# Fitting an antibody to a methyltransferase surface

How does an antibody cover a surface where greasy side chains lie among polar groups and charges? Burying the former is favorable, but the latter need new partners for the water they lose. That is the problem posed by this site on a methyltransferase from Eubacteriales. All structures and changes in binding described here are computed, and none is confirmed by experiment.

Target sequence: MDKVLVEIQVPAINEVYDAFIPVDVQLGQVTELVGRLVEKLSDGNFRFSNTTVLCNAETGNIYDINIVVEELKIKNGSRFILI

Starting antibody Fv: VH: QVQLVQSGAEVKKPGSSVKVSCKASGYSINQAWMHWVRQAPGQGLEWIGYIIPLKGYTEYNQKFKDKATITADESTNTAYMELSSLRSEDTAVYYCARADEYNTYWGQGTLVTVSS VL: DIQMTQSPSTLSASVGDRVTITCSASSSVYSLHWYQQKPGKAPKLLIYTNSNLQSGVPARFSGSGSGTEFTLTISSLQPDDFATYYCHQPDPLRYTFGQGTKVEVK

Co-folded model of the target and the binder:
């Protein structure tokens, strides 16, 4: 399964995480995967919810949950903001 | 074609408040962050803060944390910034701004003048 | 907090001159934008992400640099280029602007 290593910035708790994300799934699934991982790693200081979103780290634009990761031009080291 | 249109100029007395609007067209404000920036007469650009309208989440430059309140209304596709306890040094042009990968879209600016 | 320092603050030039404006960041930034602003107008984006020319901006404008040191160059100044220029660190978590460089007629 193809994966990319990405950086996840979490401003609400002032933390940054590295995560592998699969390229063949929709961003909604990635958002849940990353959100639950960050919740666990932060000992619940970040709480995943149905309003949790991934944003482009350069602009803050919120990604459409129906886009498949492979459709984005991302690579190892690409950066995201989790809110 | 993304466009941001701001409310008109305001003249205010010290101690009062003002609420500036920024109406978006060409996109839903829930798709992006909205920033506010000010420019005092003859001065440079100064970042005030942002809102993520989808979440109602805001962050502020520390300088403006007790001065500015940023809100948004999805139903009218409009962001707002309220300035409280106005003083003469709050006289400035206030801009809303939104970025994508290739551009930053600015409102036309709203002059707020604070004088007795 | 990242500080953005532009040099010079004011520059007197004649039409046809090569104009160079620098922006120094107190620590590394991922990307840097350049804006032009004329009196009474909102800032206009010229260069995005260090060196990319915005659509509709004349080719005499160019940007270069990375890390902490960035340069805006106007290869042959035109009458329309007398304006104030700002560098901008566009991290959506915190916008930071340089103090501006006014390019004025000599």
């Amino acid at each position: 399964m193809d994966k990319v290593l990405v950086e996840i910035q979490v401003p609400a708790i002032n933390e940054v995480y590295d995560a592998f994300i699969p390229v063949d799934v929709q961003l909604g699934q990635v958002t849940e995967l990353v959100g639950r991982l960050v919740e666990k790693l932060s000992d619940g200081n970040f709480r995943f919810s149905n309003t949790t979103v991934l944003c482009n780290a350069e602009t803050g634009n919120i990604y459409d949950i129906n886009i498949v990761v492979e459709e984005l031009k991302i690579k190892n080291g690409s950066r995201f903001i989790l809110i | 074609q993304v466009q941001l249109v701001q409310s008109g100029a305001e003249v205010k007395k010290p101690g009062s408040s003002v609420k500036v609007s920024c109406k978006a067209s060409g996109y839903s404000i829930n798709q992006a962050w909205m920033h506010w920036v000010r420019q005092a007469p003859g001065q440079g650009l100064e970042w005030i803060g942002y809102i993520i309208p989808l979440k109602g989440y805001t962050e502020y430059n520390q300088k403006f944390k007790d001065k500015a309140t940023i809100t948004a209304d999805e139903s009218t596709n409009t962001a707002y910034m309220e300035l409280s306890s106005l003083r003469s040094e709050d006289t400035a042009v206030y801009y809303c701004a939104r970025a994508d990968e290739y551009n930053t879209y600015w409102g036309q600016g709203t002059l707020v003048t604070v004088s007795s | 907090d990242i500080q953005m320092t532009q040099s010079p603050s004011t520059l007197s030039a004649s039409v046809g001159d090569r104009v160079t404006i620098t922006c120094s960041a107190s620590s590394s930034v991922y990307s840097l934008h350049w804006y032009q602003q004329k009196p009474g107008k909102a800032p206009k984006l010229l260069i995005y992400t260090n060196s990319n020319l915005q659509s509709g901006v004349p080719a005499r404008f160019s940007g270069s640099g990375s890390g902490t040191e960035f340069t805006l160059t106007i290869s042959s100044l035109q009458p329309d280029d007398f304006a104030t220029y700002y560098c901008h660190q566009p991290d959506p978590l915190r916008y930071t602007f340089g103090q501006g460089t006014k390019v004025e007629v000599k």

Antibody residues carry H: for the heavy chain or L: for the light chain, and target residues have no prefix. Numbering is sequential along each chain and follows no antibody scheme.

In the starting model, H:W33 lies against C55, G60 and I81, while H:K55 hydrogen-bonds to T51 and I83. L:P92 covers the loop from A57 to G60, L:L93 meets P11 and I81, and L:Y30 rests on R79. Each mutant is made from, and compared with, the best design so far, called the parent sequence.

## Mutant 1

Does a mutant with N to T at position H:30, A to G at H:99 and E to V at H:101 outperform the parent sequence?

Prediction: No, it falls far short. The original residues only graze I62, T59 and N61, yet the mutant cannot be placed reliably on the target. These faint contacts do not explain the loss.

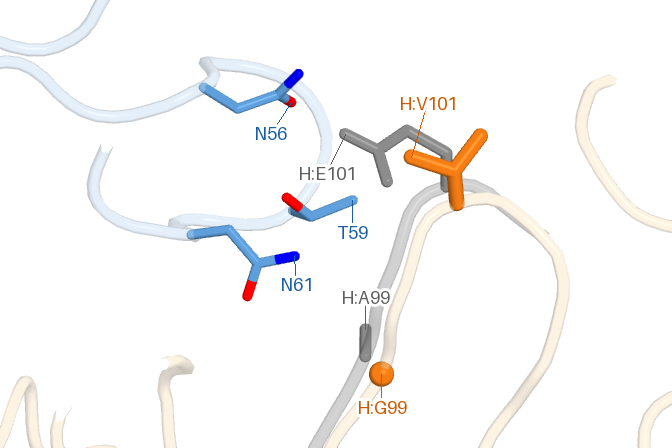
E to V at H:101 and A to G at H:99 are overlaid on the parent pose near T59 and N61, with old side chains gray, new ones orange and target residues blue. Here and below, any dashes link polar atoms that lie close in one sampled model; the discussion ignores those that don't recur across predictions.

## Mutant 2

Is binding worse with W to Y at position H:33, Y to R at H:57 and Y to L at L:30?

Prediction: Yes, much worse. Aromatic rings that meet C55, G60 and I81 (H:W33) and R79 (L:Y30) are replaced together, and no dependable complex emerges. Disturbed packing is plausible, but no single substitution can be blamed.

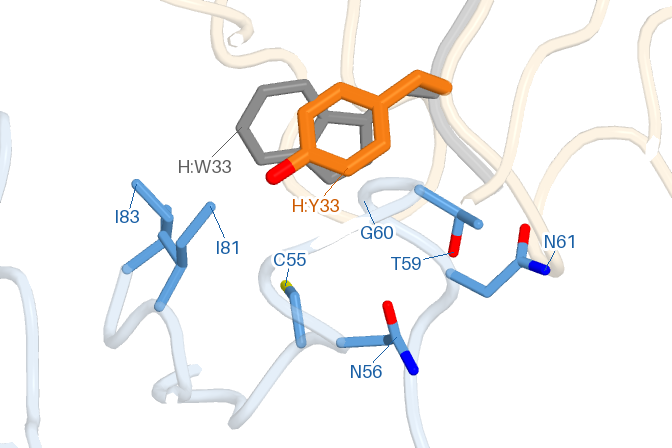
W to Y at H:33 is overlaid on the parent pose near C55, G60 and I81.

## Mutant 3

Do A to S at position H:32, Y to T at H:57 and L to K at L:93 weaken or strengthen binding?

Prediction: They weaken it greatly. The binding arrangement becomes uncertain. One possible cause is lysine's charge arriving where leucine lies against nonpolar P11 and I81.

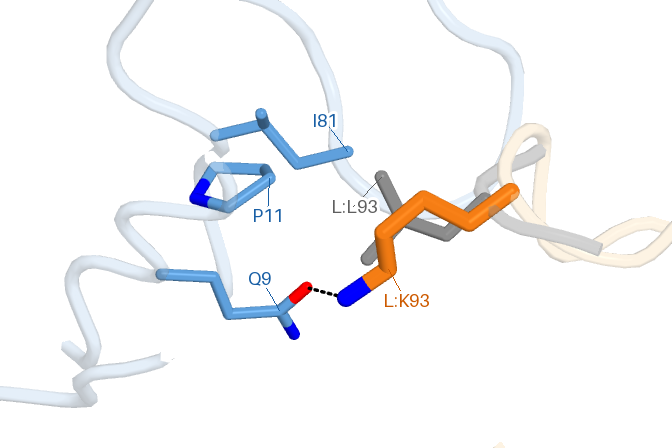
L to K at L:93 is shown with Q9, P11 and I81.

## Mutant 4

Are N to T at position H:30, P to M at L:92 and L to I at L:93 an improvement or a regression?

Prediction: A regression. L:M92 keeps proline's loop contacts and adds a backbone hydrogen bond to A57, L:I93 extends to Q9, and L:D91 forms a salt bridge with R79. However, H:R98 loses its hydrogen bond to N61. That loss, or giving up proline's rigidity, may outweigh the gains.

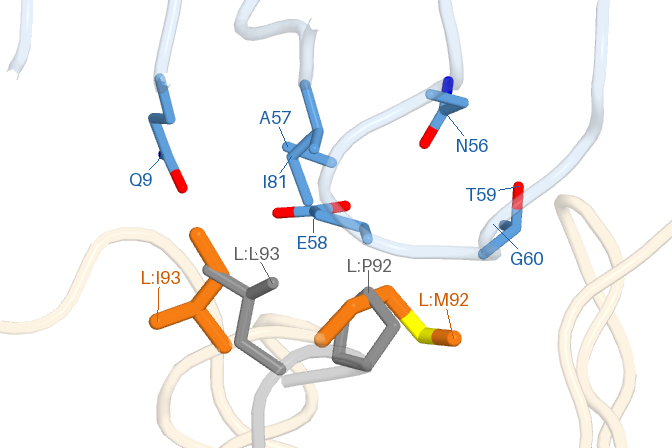
P to M at L:92 and L to I at L:93 appear with Q9, A57 to G60, and I81.

## Mutant 5

Does binding improve with W to M at position H:33, K to T at H:55 and Y to R at L:30?

Prediction: No, it declines. Methionine keeps C55 and G60 but misses I81. Threonine meets V53 and gives up lysine's hydrogen bonds to T51 and I83, while L:R30 puts a positive charge beside R79. Any of these could offset the new bonds, which include one to the G77 backbone.

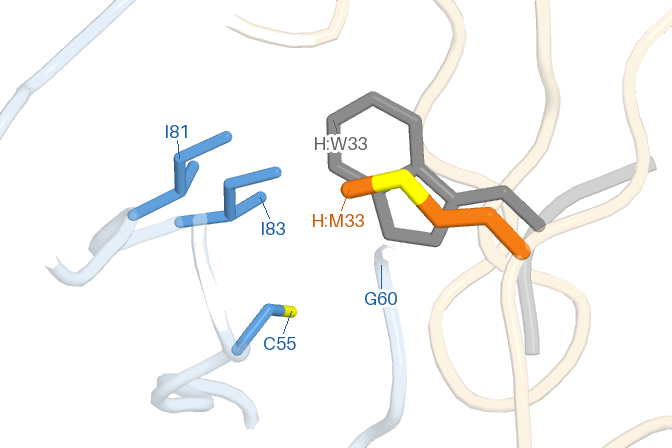
W to M at H:33 is shown with C55, G60, I81 and I83.

## Mutant 6

Does a mutant with W to F at position H:33, K to V at H:55 and A to K at H:99 outperform the parent sequence?

Prediction: No, it underperforms badly. Valine cannot supply lysine's side-chain hydrogen bonds, and H:K99 may crowd T59 and N61. Without a trustworthy model of the complex, each substitution's share is unknown.

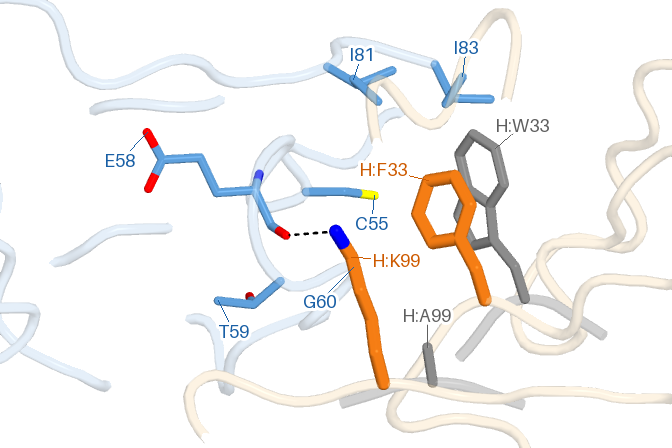
W to F at H:33 and A to K at H:99 appear with C55, T59, G60 and I81.

## Mutant 7

Is binding worse with W to Y at position H:33 and D to V at H:100?

Prediction: Yes, far worse. No clear docking arrangement results. Tyrosine's hydroxyl may sit poorly near C55 and I81, although removing the aspartate beside T59 and N61 could also matter.

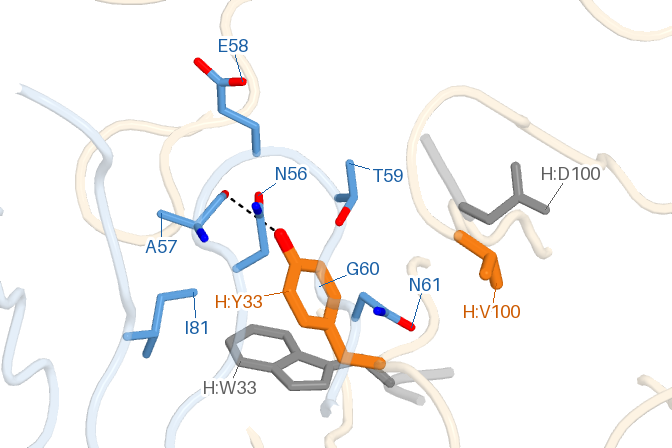
W to Y at H:33 and D to V at H:100 appear with T59, G60, N61 and I81.

## Mutant 8

Do A to S at position H:32, Y to H at L:30 and Y to W at L:95 weaken or strengthen binding?

Prediction: They strengthen it greatly, and this mutant replaces the starting design as the parent sequence. Serine settles against N61, which alanine only brushes, and a small polar group plausibly suits that amide. Histidine keeps a ring against R79. Neither residue at L:95 touches the target consistently, so any effect there is probably indirect. The credit cannot be divided.

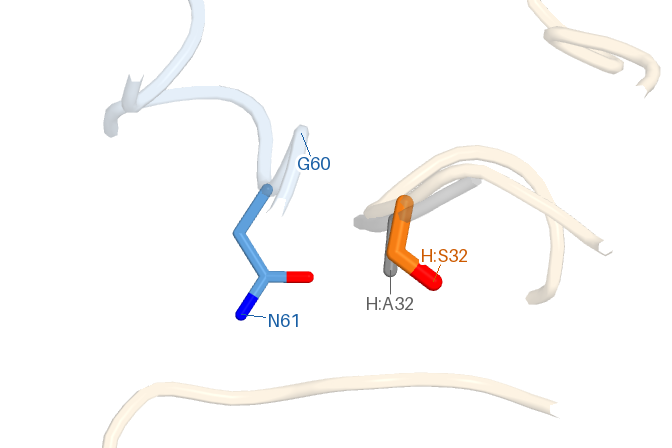
A to S at H:32 is shown with G60 and N61.

## Mutant 9

Are W to Q at position H:33, P to K at L:90 and L to Y at L:93 an improvement or a regression?

Prediction: A large regression. The antibody finds no convincing position. Both residues covering I81 become more polar, which may spoil the packing, and losing proline may loosen the light chain's third binding loop.

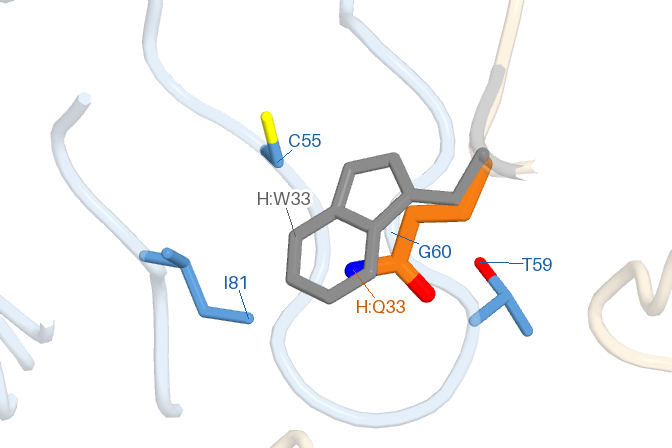
W to Q at H:33 is shown with C55, G60 and I81.

## Mutant 10

Does binding improve with N to T at position H:30 and E to V at H:101?

Prediction: No, it is about level, and neither substitution is kept. Both positions remain at the fringe, H:30 by I62 and H:101 by T59 and N61. New hydrogen bonds from H:Y57 to A12 and from H:D100 to N61 bring no evident benefit.

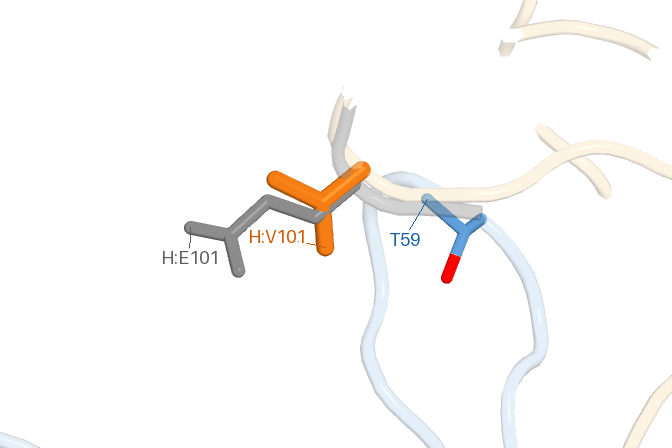
E to V at H:101 is shown with T59.

## Mutant 11

Does a mutant with S to R at position H:32, D to Y at H:100 and E to G at H:101 outperform the parent sequence?

Prediction: No, it does far worse. Arginine hydrogen-bonds to N61, but H:R98 loses its own bond there, and H:Q31 loses its backbone pairing with I62. H:Y100 finds no lasting partner. The added bulk may push the loops out of alignment.

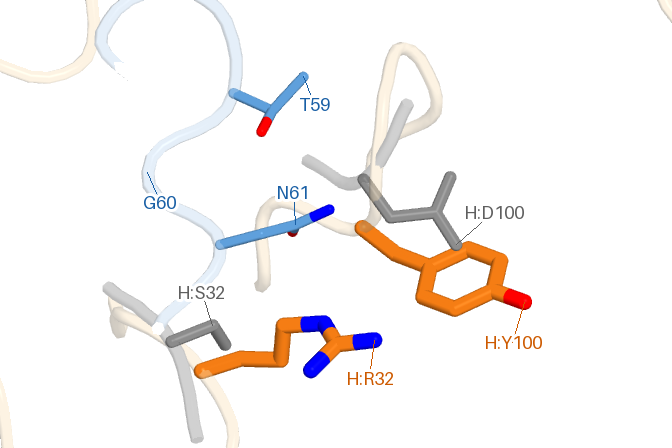
S to R at H:32 and D to Y at H:100 appear with T59, G60 and N61.

## Mutant 12

Is binding worse with Y to W at position H:57, D to P at H:100 and L to P at L:93?

Prediction: Yes, by a wide margin. The complex cannot be modelled with confidence. The leucine covering P11 and I81 is gone, a larger ring arrives near P11 and A12, and the prolines may distort their loops.

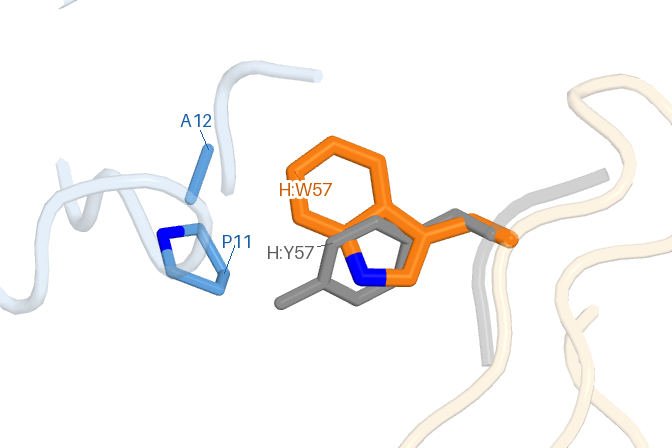
Y to W at H:57 is shown with P11 and A12.

## Mutant 13

Do W to F at position H:33 and I to V at H:52 weaken or strengthen binding?

Prediction: They strengthen it, and both join the parent sequence. Phenylalanine gives up tryptophan's hydrogen bond to G60 but keeps its packing partners and adds I83, from which the shorter H:V52 withdraws. H:Y57 also bonds to the A12 backbone, and L:P92 reaches I81.

A wholly nonpolar ring seems to suit this patch. The same ring appears in mutant 6, so the accompanying substitutions evidently matter.

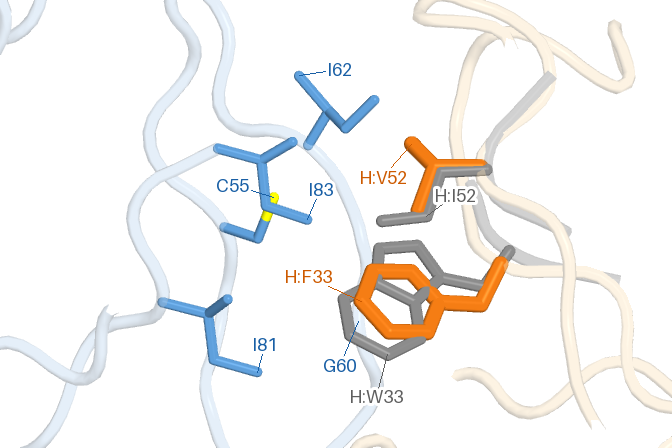
W to F at H:33 and I to V at H:52 appear with C55, I62, I81 and I83.

## Mutant 14

Are L to K at position H:54, E to Q at H:59 and D to P at H:100 an improvement or a regression?

Prediction: A severe regression. Leucine's contact with I62 gives way to a lysine against nonpolar V53, probably a poorer match. Hydrogen bonds from H:K55 to the T51 backbone and from H:R98 to N61 also disappear, while H:Q59 and H:P100 stay peripheral.

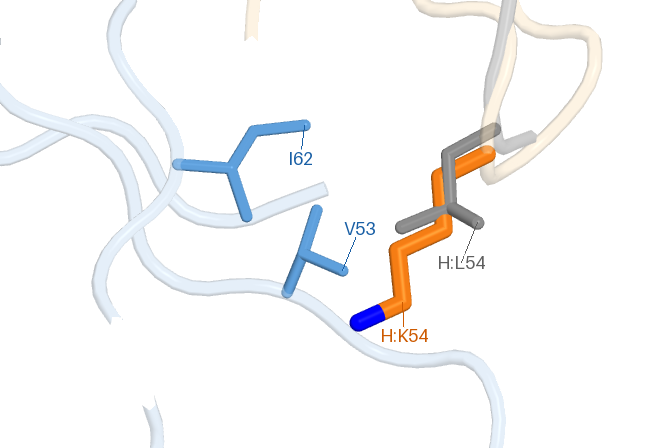
L to K at H:54 is shown with V53 and I62.

## Mutant 15

Does binding improve with S to A at position H:32 and F to L at H:33?

Prediction: No, it declines. Alanine slips back from N61. Leucine keeps C55 and G60 and gains a backbone bond to G60, but reaches neither I81 nor I83. H:K55 also loses its hydrogen bonds to T51. As with methionine, being hydrophobic seems insufficient at H:33 without a ring's breadth.

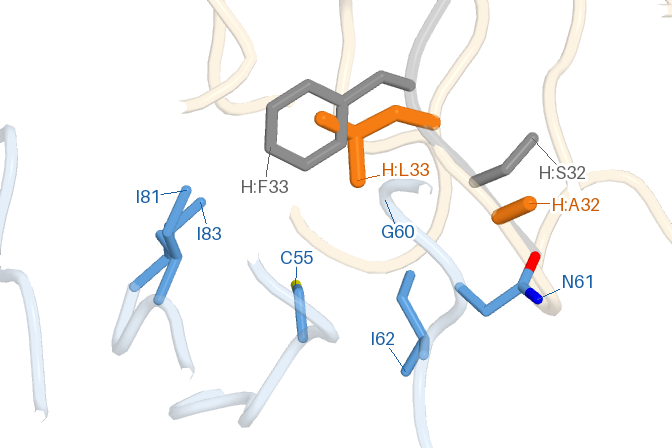
F to L at H:33 and S to A at H:32 appear with C55, N61, I81 and I83.

## Mutant 16

Does a mutant with S to D at position L:31 and L to F at L:93 outperform the parent sequence?

Prediction: No, it trails far behind. Aspartate gains a salt bridge to R79 but lies near negatively charged E58, which serine merely skims. Phenylalanine retains Q9, P11 and I81, yet neighboring L:P92 lifts off T59 and G60. Repulsion, crowding or both may be responsible.

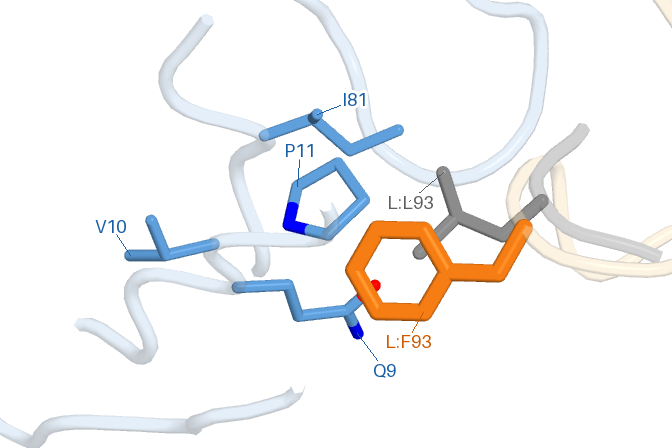
L to F at L:93 is shown with Q9, P11 and I81.

## Mutant 17

Is binding worse with S to T at position H:32 and A to G at H:99?

Prediction: No, it is better, and both join the parent sequence. Threonine keeps serine's contact with N61 and adds hydrogen bonds to that side chain and to the G60 and N61 backbone. H:D100 takes over from H:R98 in bonding to N61. Glycine remains marginal to the interface but may give the loop room, so threonine cannot take sole credit.

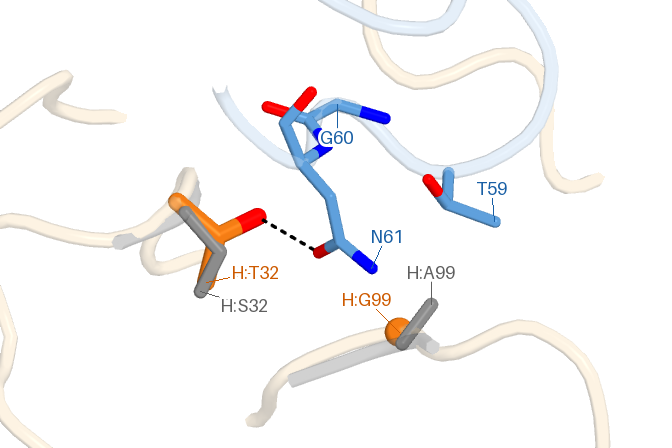
S to T at H:32 and A to G at H:99 appear with T59, G60 and N61.

## Mutant 18

Do V to T at position H:52 and G to R at H:99 weaken or strengthen binding?

Prediction: They weaken it sharply. Threonine brings a polar side chain against I83, and arginine makes no more contact than glycine. H:Y57 loses its hold on A12 and I83, and H:D100 loses its bond to N61, suggesting that some of the harm passes through neighbors.

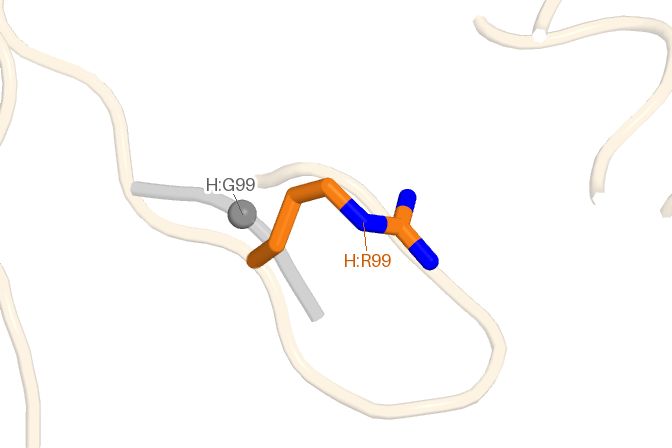
G to R at H:99 is shown, with no target residue near enough to draw.

## What this target wants

Mutant 17 is the best design overall and is predicted to bind far better than the start. It carries H:T32, H:F33, H:V52, H:G99, L:H30 and L:W95.

Final sequence: VH: QVQLVQSGAEVKKPGSSVKVSCKASGYSINQTFMHWVRQAPGQGLEWIGYIVPLKGYTEYNQKFKDKATITADESTNTAYMELSSLRSEDTAVYYCARGDEYNTYWGQGTLVTVSS VL: DIQMTQSPSTLSASVGDRVTITCSASSSVHSLHWYQQKPGKAPKLLIYTNSNLQSGVPARFSGSGSGTEFTLTISSLQPDDFATYYCHQPDPLRWTFGQGTKVEVK

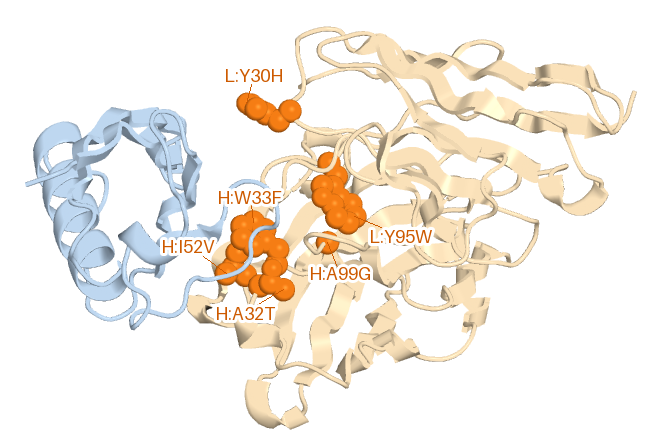
The final complex shows the target in pale blue, the antibody in pale orange and the side chains that differ from the start as orange spheres.

The predictions favor a nonpolar center: phenylalanine at H:33 against G60, I81 and I83, accompanied by valine at H:52. Around it, they favor keeping leucine at H:54 on I62, proline at L:92 across A57 to G60, and leucine at L:93 on Q9, P11 and I81.

For the polar groups, the models favor well-placed hydrogen-bonding partners. A small hydroxyl side chain at H:32, paired with glycine at H:99, engages G60 and N61. H:D100 also bonds to N61, H:K55 to T51 and I83, H:Y57 to the P11 and A12 backbone, and the H:Q31 backbone to I62. Histidine at L:30 offers R79 both a ring and a hydrogen bond.

The predictions disfavor polar or non-aromatic replacements at H:33, lysine in place of the interface leucines, long charged side chains at H:32 or H:99, and like charges beside E58 or R79. Because the substitutions come in groups, these preferences are inferences, and any new contact is best judged alongside what its neighbors lose.